Interviewer: The target is a DUF1493 family protein from Capnocytophaga: MSFVVNTDYNKLYALIFEITNRQVTEADDNFRLEEDLGIYGDEAVDFITRYAEMFQVDVSEFPVYEYFNVEADSVSLFFRKLFGFSKKKKTLTIFDLKKGIINKKINKE

The starting design is an 85-residue minibinder: GIREKFAEAMRAVAEAERHPSLRKIAEARQKLLDVKAEVVREKARQIRLGVPGPVPDTELPRMIVKINVALGRLDLAEEEVRRNQ

Co-folded model of the target and the binder:
């Protein structure tokens, strides 16, 4: 089990490298995906999709909009401009992703 | 099929955002939840049976993520409609 878990963590770090061109290790597990690694918008959709597929993690109840600033079509930009918000309210870290691999689910908070 | 329902749900979301009302938001939300349930069931079926379906297994998680984004956009739209009443 611990060998399989370490292999999965290395795959996760490789996925992060593929998307961000940044080498991360266990020492960086507190890094926030958007705020520290710059993953947002279409990249966040792509990352979460590939993470869910690669590790068989259930994301069906994961509220992406609360964790990432997603790129808006014209209507979403209108609401953001008109009401002065569209900012995410929660953070997602590499540690949270590692827990999701173990639990096979990332939850909404 | 799932792709057609997904496209229909996304069109309903766009309409609810363009002309916000509690009725249009509720209709769009229902369409999103209905198609999400179908996508989740189809994903589970493909895993259980080990066979492909009409929607590729790489597309199903992307649909789920996009649906969840759209649901969040509708929640924001609803908050603004209710605040303006």
């Amino acid at each position: 089990m611990s060998f399989v878990v370490n292999t999965d963590y290395n795959k996760l770090y490789a996925l992060i490298f593929e998307i961000t061109n940044r080498q991360v290790t266990e020492a960086d597990d507190n890094f926030r995906l958007e705020e520290d690694l710059g993953i947002y918008g279409d990249e966040a959709v792509d990352f979460i999709t590939r993470y869910a597929e690669m590790f068989q993690v259930d994301v069906s109840e994961f509220p992406v909009y609360e964790y990432f600033n997603v790129e808006a079509d014209s209507v979403s930009l209108f609401f953001r401009k008109l009401f002065g918000f569209s900012k995410k309210k929660k953070t997602l870290t590499i540690f949270d992703l590692k827990k999701g691999i173990i639990n096979k689910k990332i939850n909404k908070e | 099929g799932i792709r057609e329902k997904f496209a229909e749900a996304m069109r309903a979301v766009a309409e609810a955002e363009r002309h916000p009302s509690l009725r249009k938001i509720a209709e769009a939300r229902q369409k999103l939840l209905d198609v999400k349930a179908e996508v989740v069931r189809e994903k589970a079926r493909q895993i259980r049976l080990g066979v492909p379906g009409p929607v590729p297994d790489t597309e199903l998680p992307r649909m789920i993520v996009k649906i969840n984004v759209a649901l969040g956009r509708l929640d924001l739209a609803e908050e603004e409609v209710r605040r303006n009443q």

Where do they meet?

Designer: The binder's third helix lies against a helical stretch of the target, including V45, D46, T49 and E53, and the loop around S60, reaching on to V64 and V70. Its second helix also touches that loop. All structures and effects on binding here are computed rather than measured, and may be mistaken.

Interviewer: What does N84H do?

Designer: Binder N84, at the end of helix 3, has no stable target contact. The mutant scores level with the template, meaning the best design so far. Histidine finds no partner either, and N84 stays.

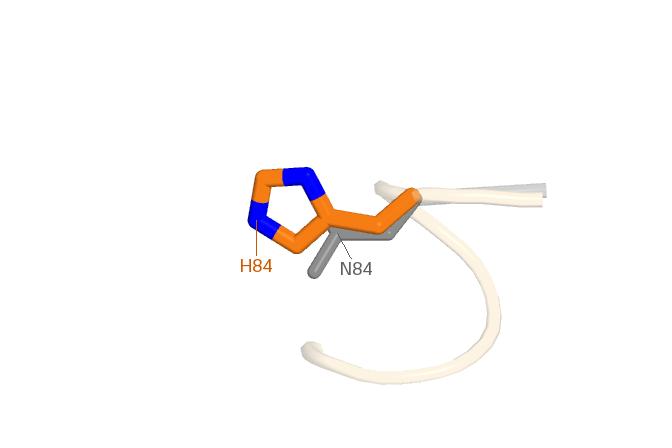
N84H, with the old side chain gray and the new one orange; target residues, blue in close-ups, are too distant to draw here. The close-ups each come from a single predicted structure, whose polar contacts are dashed; the text goes by what most predictions agree on, which may be fewer bonds.

Interviewer: And L76D?

Designer: Binder L76, in helix 3, only grazes target F85. This mutant scores above the template and replaces it. Aspartate rests against target Y65, hydrogen-bonds to it and forms a salt bridge with target K87. A polar side chain seems to make better use of this spot.

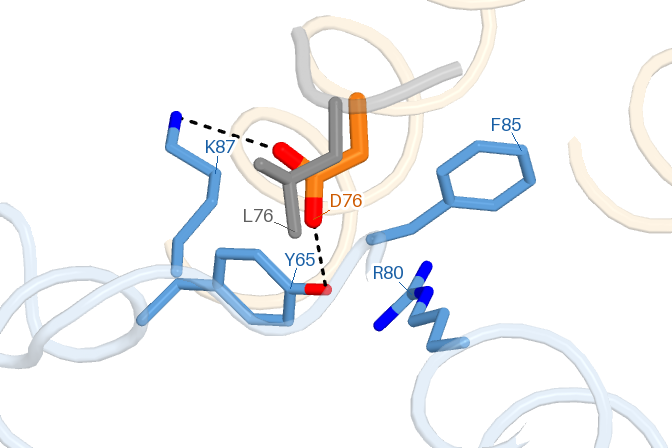
L76D with target Y65, R80, F85 and K87.

Interviewer: What about P61T, earlier in that helix?

Designer: The proline lies against target E53. Threonine scores above it and is carried forward. It touches both T49 and E53 on the target, though binder I64 loses contact with target V59. The added packing may help, as may restoring the backbone NH that proline lacks.

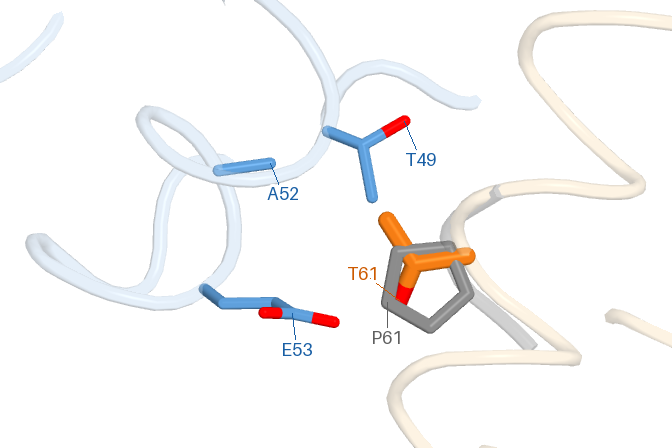
P61T with target T49, A52 and E53.

Interviewer: How does V65I fare?

Designer: Binder V65 sits against the target's hydrophobic V45 and I48. The mutant scores below the template, so valine stays. Isoleucine keeps those contacts and also reaches target T49, V59 and V64, but its extra carbon may crowd an already filled space.

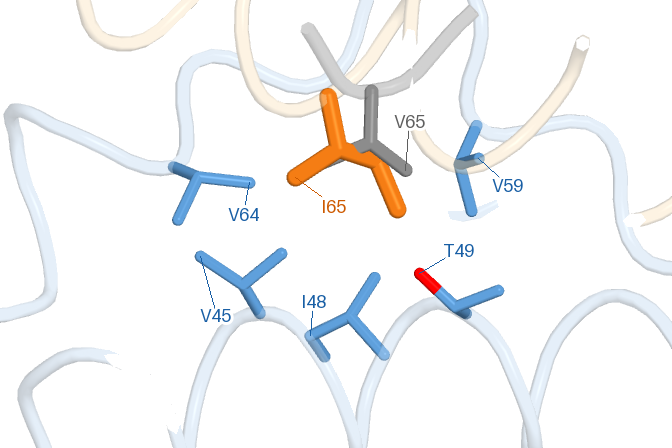
V65I among target V45, I48, T49, V59 and V64.

Interviewer: And T58W/R62K together?

Designer: Binder T58 hydrogen-bonds to target E53, while R62 forms a salt bridge with target D46 and leans on T49. The pair scores about the same as the template and is set aside. Tryptophan only brushes target T49 and E53, and lysine keeps the T49 contact without the bridge.

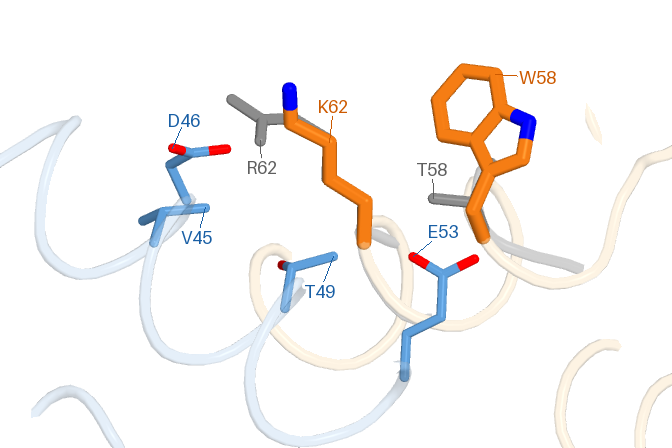
T58W/R62K with target V45, D46, T49 and E53.

Interviewer: What happens with E79D?

Designer: Binder E79 pairs with the charge of target K87. The score hardly moves, and E79 stays. The shorter aspartate makes no lasting contact, suggesting that this salt bridge contributes little.

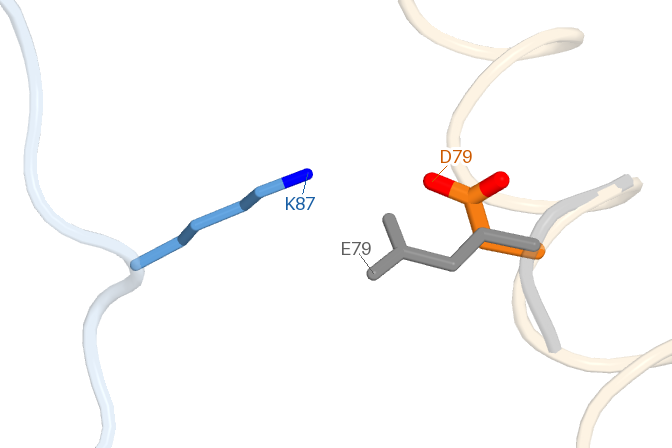
E79D with target K87.

Interviewer: What about K36H/D57Y?

Designer: Binder K36, in helix 2, hydrogen-bonds to the backbone of target S60, and binder D57 has no regular partner. The mutant ties with the template, which stands. Histidine keeps the backbone bond, tyrosine meets target E53, and binder T61 gains a hydrogen bond to E53, all without evident benefit.

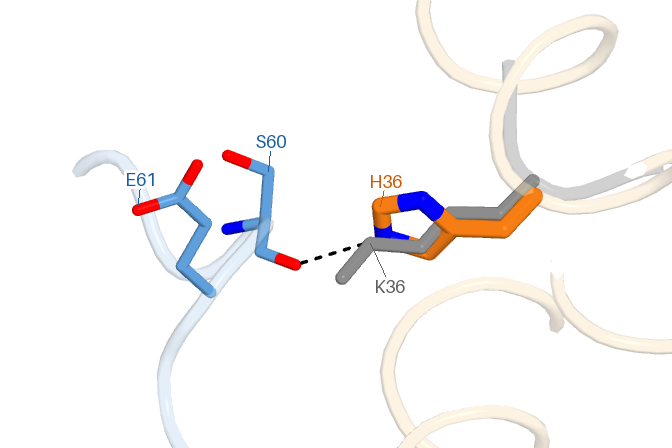
K36H with target S60 and E61.

Interviewer: And R62L?

Designer: This replaces the arginine touching target D46 and T49. It scores on a par with the template and is not kept. Leucine retains only the T49 contact. Nearby, binder T61 hydrogen-bonds to target E53, and binder D57 comes close to that same negative charge. The bridge to D46 appears dispensable.

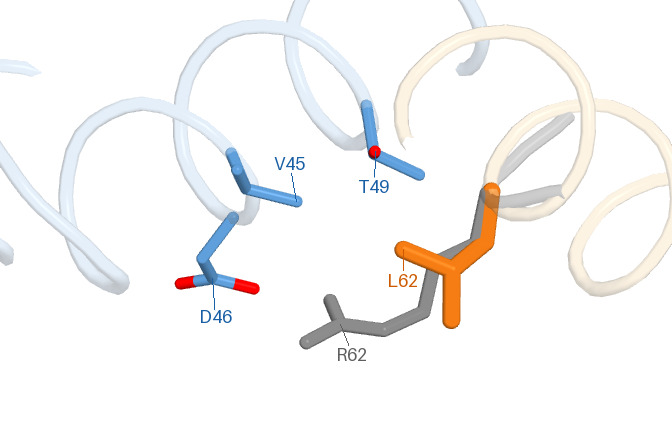
R62L with target V45, D46 and T49.

Interviewer: What does R73M do?

Designer: Binder R73 lies against target Y65. Methionine scores about even, so arginine remains. The new side chain touches target Y65, A72, V75 and F79. Binder E17 and A77 also meet target F79, and binder D76 meets target F83. The contacts don't explain why this broader interface earns nothing.

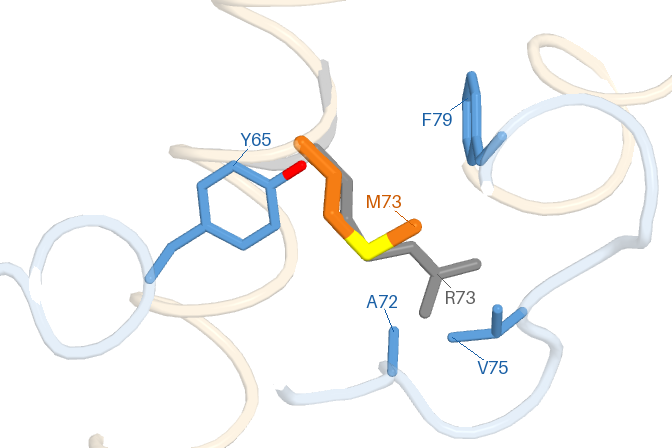
R73M with target Y65, A72, V75 and F79.

Interviewer: How about I64A/N68L?

Designer: Binder I64 touches target S60, and N68 hydrogen-bonds to the target backbone at V59, S60 and F62. The pair scores below the template and is dropped. Alanine loses contact and leucine merely rests on S60, although binder K36 gains a salt bridge with target E61. Leucine's side chain cannot hydrogen-bond, which is a plausible cause, but the lost isoleucine packing could matter too.

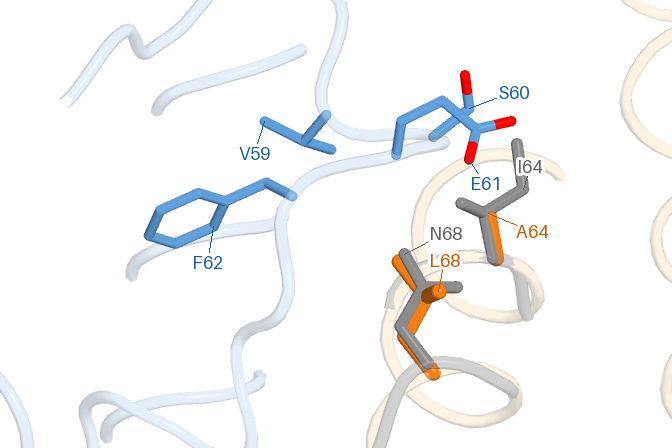
I64A/N68L with target V59, S60, E61 and F62.

Interviewer: And R62K/V65T?

Designer: The arginine contacts target D46 and T49, and the valine target V45 and I48. This mutant scores far below the template, and its placement is too uncertain to read contacts from. Since binder position 62 tolerates changes in other mutants, suspicion falls on threonine bringing a hydroxyl into a hydrophobic patch, though V65T is not tested alone.

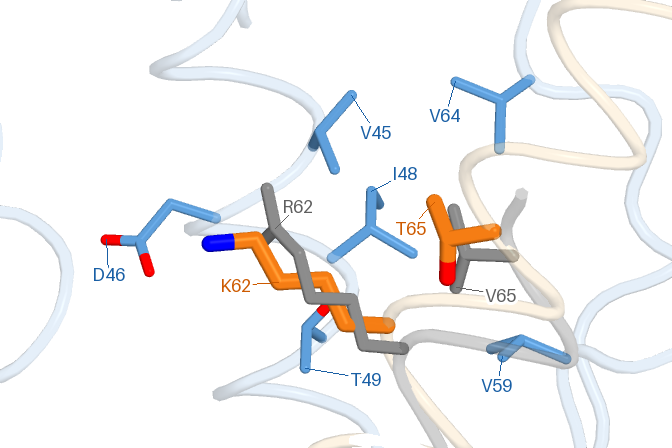
R62K/V65T with target V45, D46, I48, T49, V59 and V64.

Interviewer: What happens with D76Q?

Designer: Binder D76 has its packing and hydrogen bond with target Y65, plus the bridge to target K87. Glutamine scores level, so aspartate stays. Only the Y65 packing survives, while binder E80 gains a salt bridge with target R80. Either that compensates, or a polar residue against Y65 is enough without the charge.

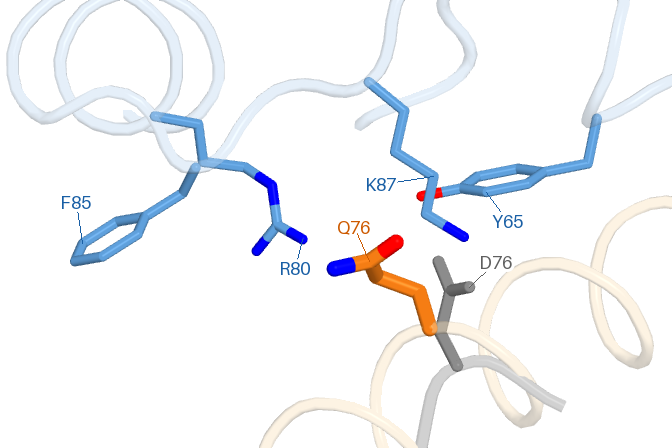
D76Q with target Y65, R80, F85 and K87.

Interviewer: And I47K/D57A?

Designer: Neither binder residue, I47 in helix 2 or D57 in helix 3, touches the target consistently. The mutant scores far above the template and takes its place. Lysine just brushes target Q56, and alanine target E53. Elsewhere, binder K43 gains a salt bridge to E53, binder T61 hydrogen-bonds to it, and binder V65 reaches target V64. Removing an acid and adding a base probably suits the negative E53, but the credit cannot be divided between the changes.

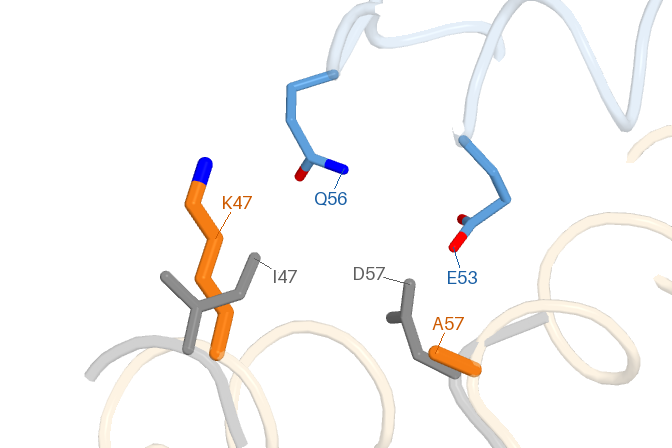
I47K/D57A with target E53 and Q56.

Interviewer: What about T61F?

Designer: Binder T61 touches target T49 and E53, hydrogen-bonding to the latter. Phenylalanine scores below it, so threonine stays. The ring lies on target A52 and E53, and E53 loses its bonds to binder positions 61 and 43 while gaining one from binder T58. The bulk seems to disturb this polar cluster.

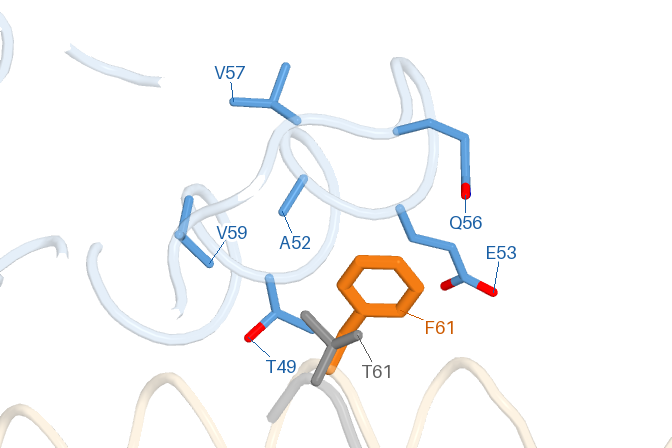
T61F with target T49, A52, E53, Q56, V57 and V59.

Interviewer: How does G72S/D76P fare?

Designer: Binder G72 skims target Y65, and D76 engages target Y65 and K87. The score falls far below the template's. Serine presses on Y65, while proline only grazes target F83. Binder V65 loses target V64, binder N68 its bond to target F62, and binder E79 its bridge to K87. Proline may distort the helix, or serine may need room that glycine leaves free.

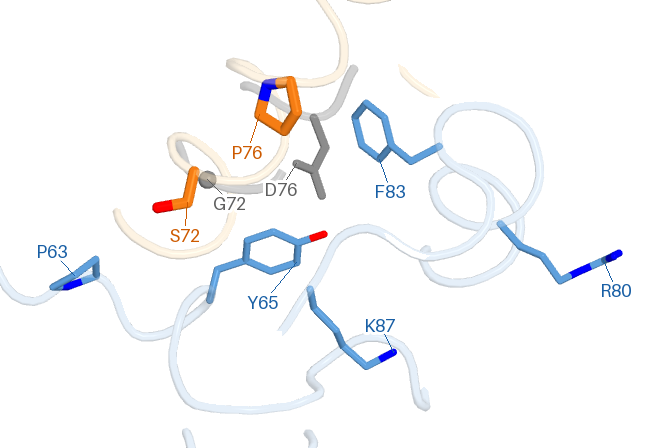
G72S/D76P with target P63, Y65, R80, F83 and K87.

Interviewer: And V65F?

Designer: In the current template, binder V65 nestles against target V45, I48 and V64. Phenylalanine scores far below it, with no reliable model of the complex. As with isoleucine, the likely trouble is too much bulk for a tight site.

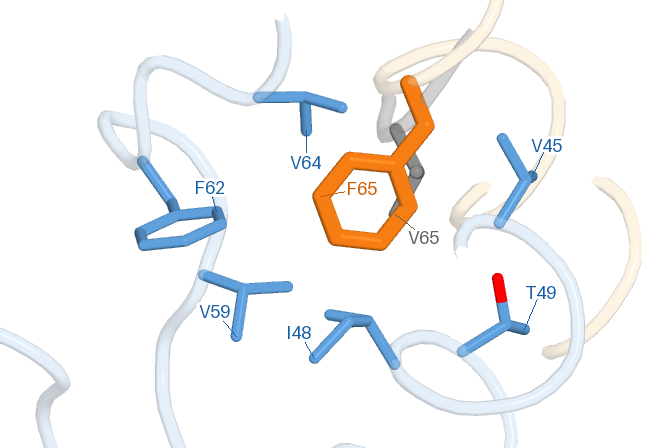
V65F among target V45, I48, T49, V59, F62 and V64.

Interviewer: What does R62S/N68Y do?

Designer: The arginine contacts target D46 and T49, and the asparagine bonds to the target backbone at V59, S60 and F62. Together the changes score far below the template. Serine scarcely reaches T49. Tyrosine spreads over target S60 through P63 but keeps only the S60 bond, while binder V65 loses target I48 and binder V69 loses target V64. The ring may prop the helix away, though serine could share the blame.

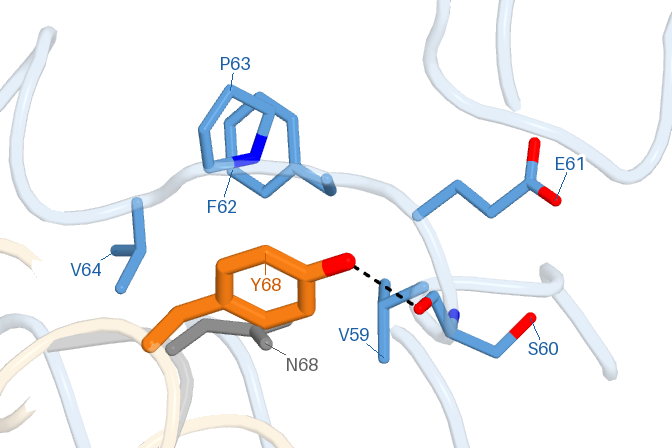
N68Y with target V59, S60, E61, F62, P63 and V64.

Interviewer: Which design ranks highest overall?

Designer: The one carrying I47K/D57A/P61T/L76D, which scores far above the start and has a confidently predicted interface: GIREKFAEAMRAVAEAERHPSLRKIAEARQKLLDVKAEVVREKARQKRLGVPGPVPATELTRMIVKINVALGRLDDAEEEVRRNQ

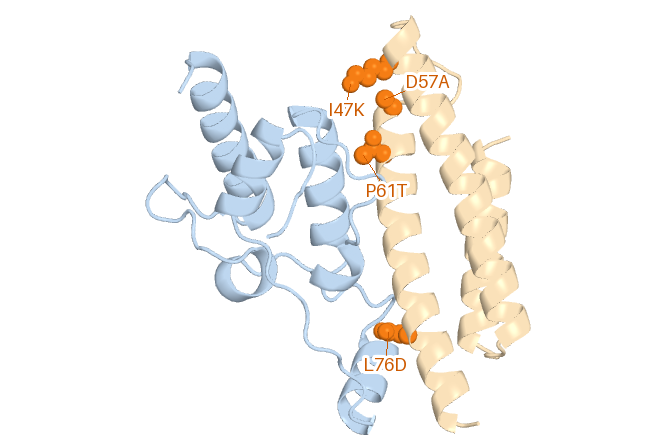
The final complex, with the target pale blue, the binder pale orange and side chains that differ from the start as orange spheres.

Interviewer: So what does this target want from a binder?

Designer: The predictions favor a closely fitting helix 3. At its center, they favor a small hydrophobic valine at binder position 65 against target V45, I48 and V64. Beside it, N68 bonds to the target's loop backbone, with binder I64 and V69 packing alongside, although the case for asparagine rests on paired changes.

Around target E53, they favor a small polar threonine at binder position 61 and a more positive neighborhood, where K47 and A57 together accompany a salt bridge from binder K43. Against target Y65, they favor a polar residue at binder position 76, either aspartate or glutamine. The salt bridges from binder R62 and E79 appear optional.

They disfavor larger side chains at binder position 65, probably polar ones too, and proline or phenylalanine at 61. Paired changes also warn against leucine or tyrosine at 68, and against serine at 72 with proline at 76. Touching more of the target does not by itself improve predicted binding.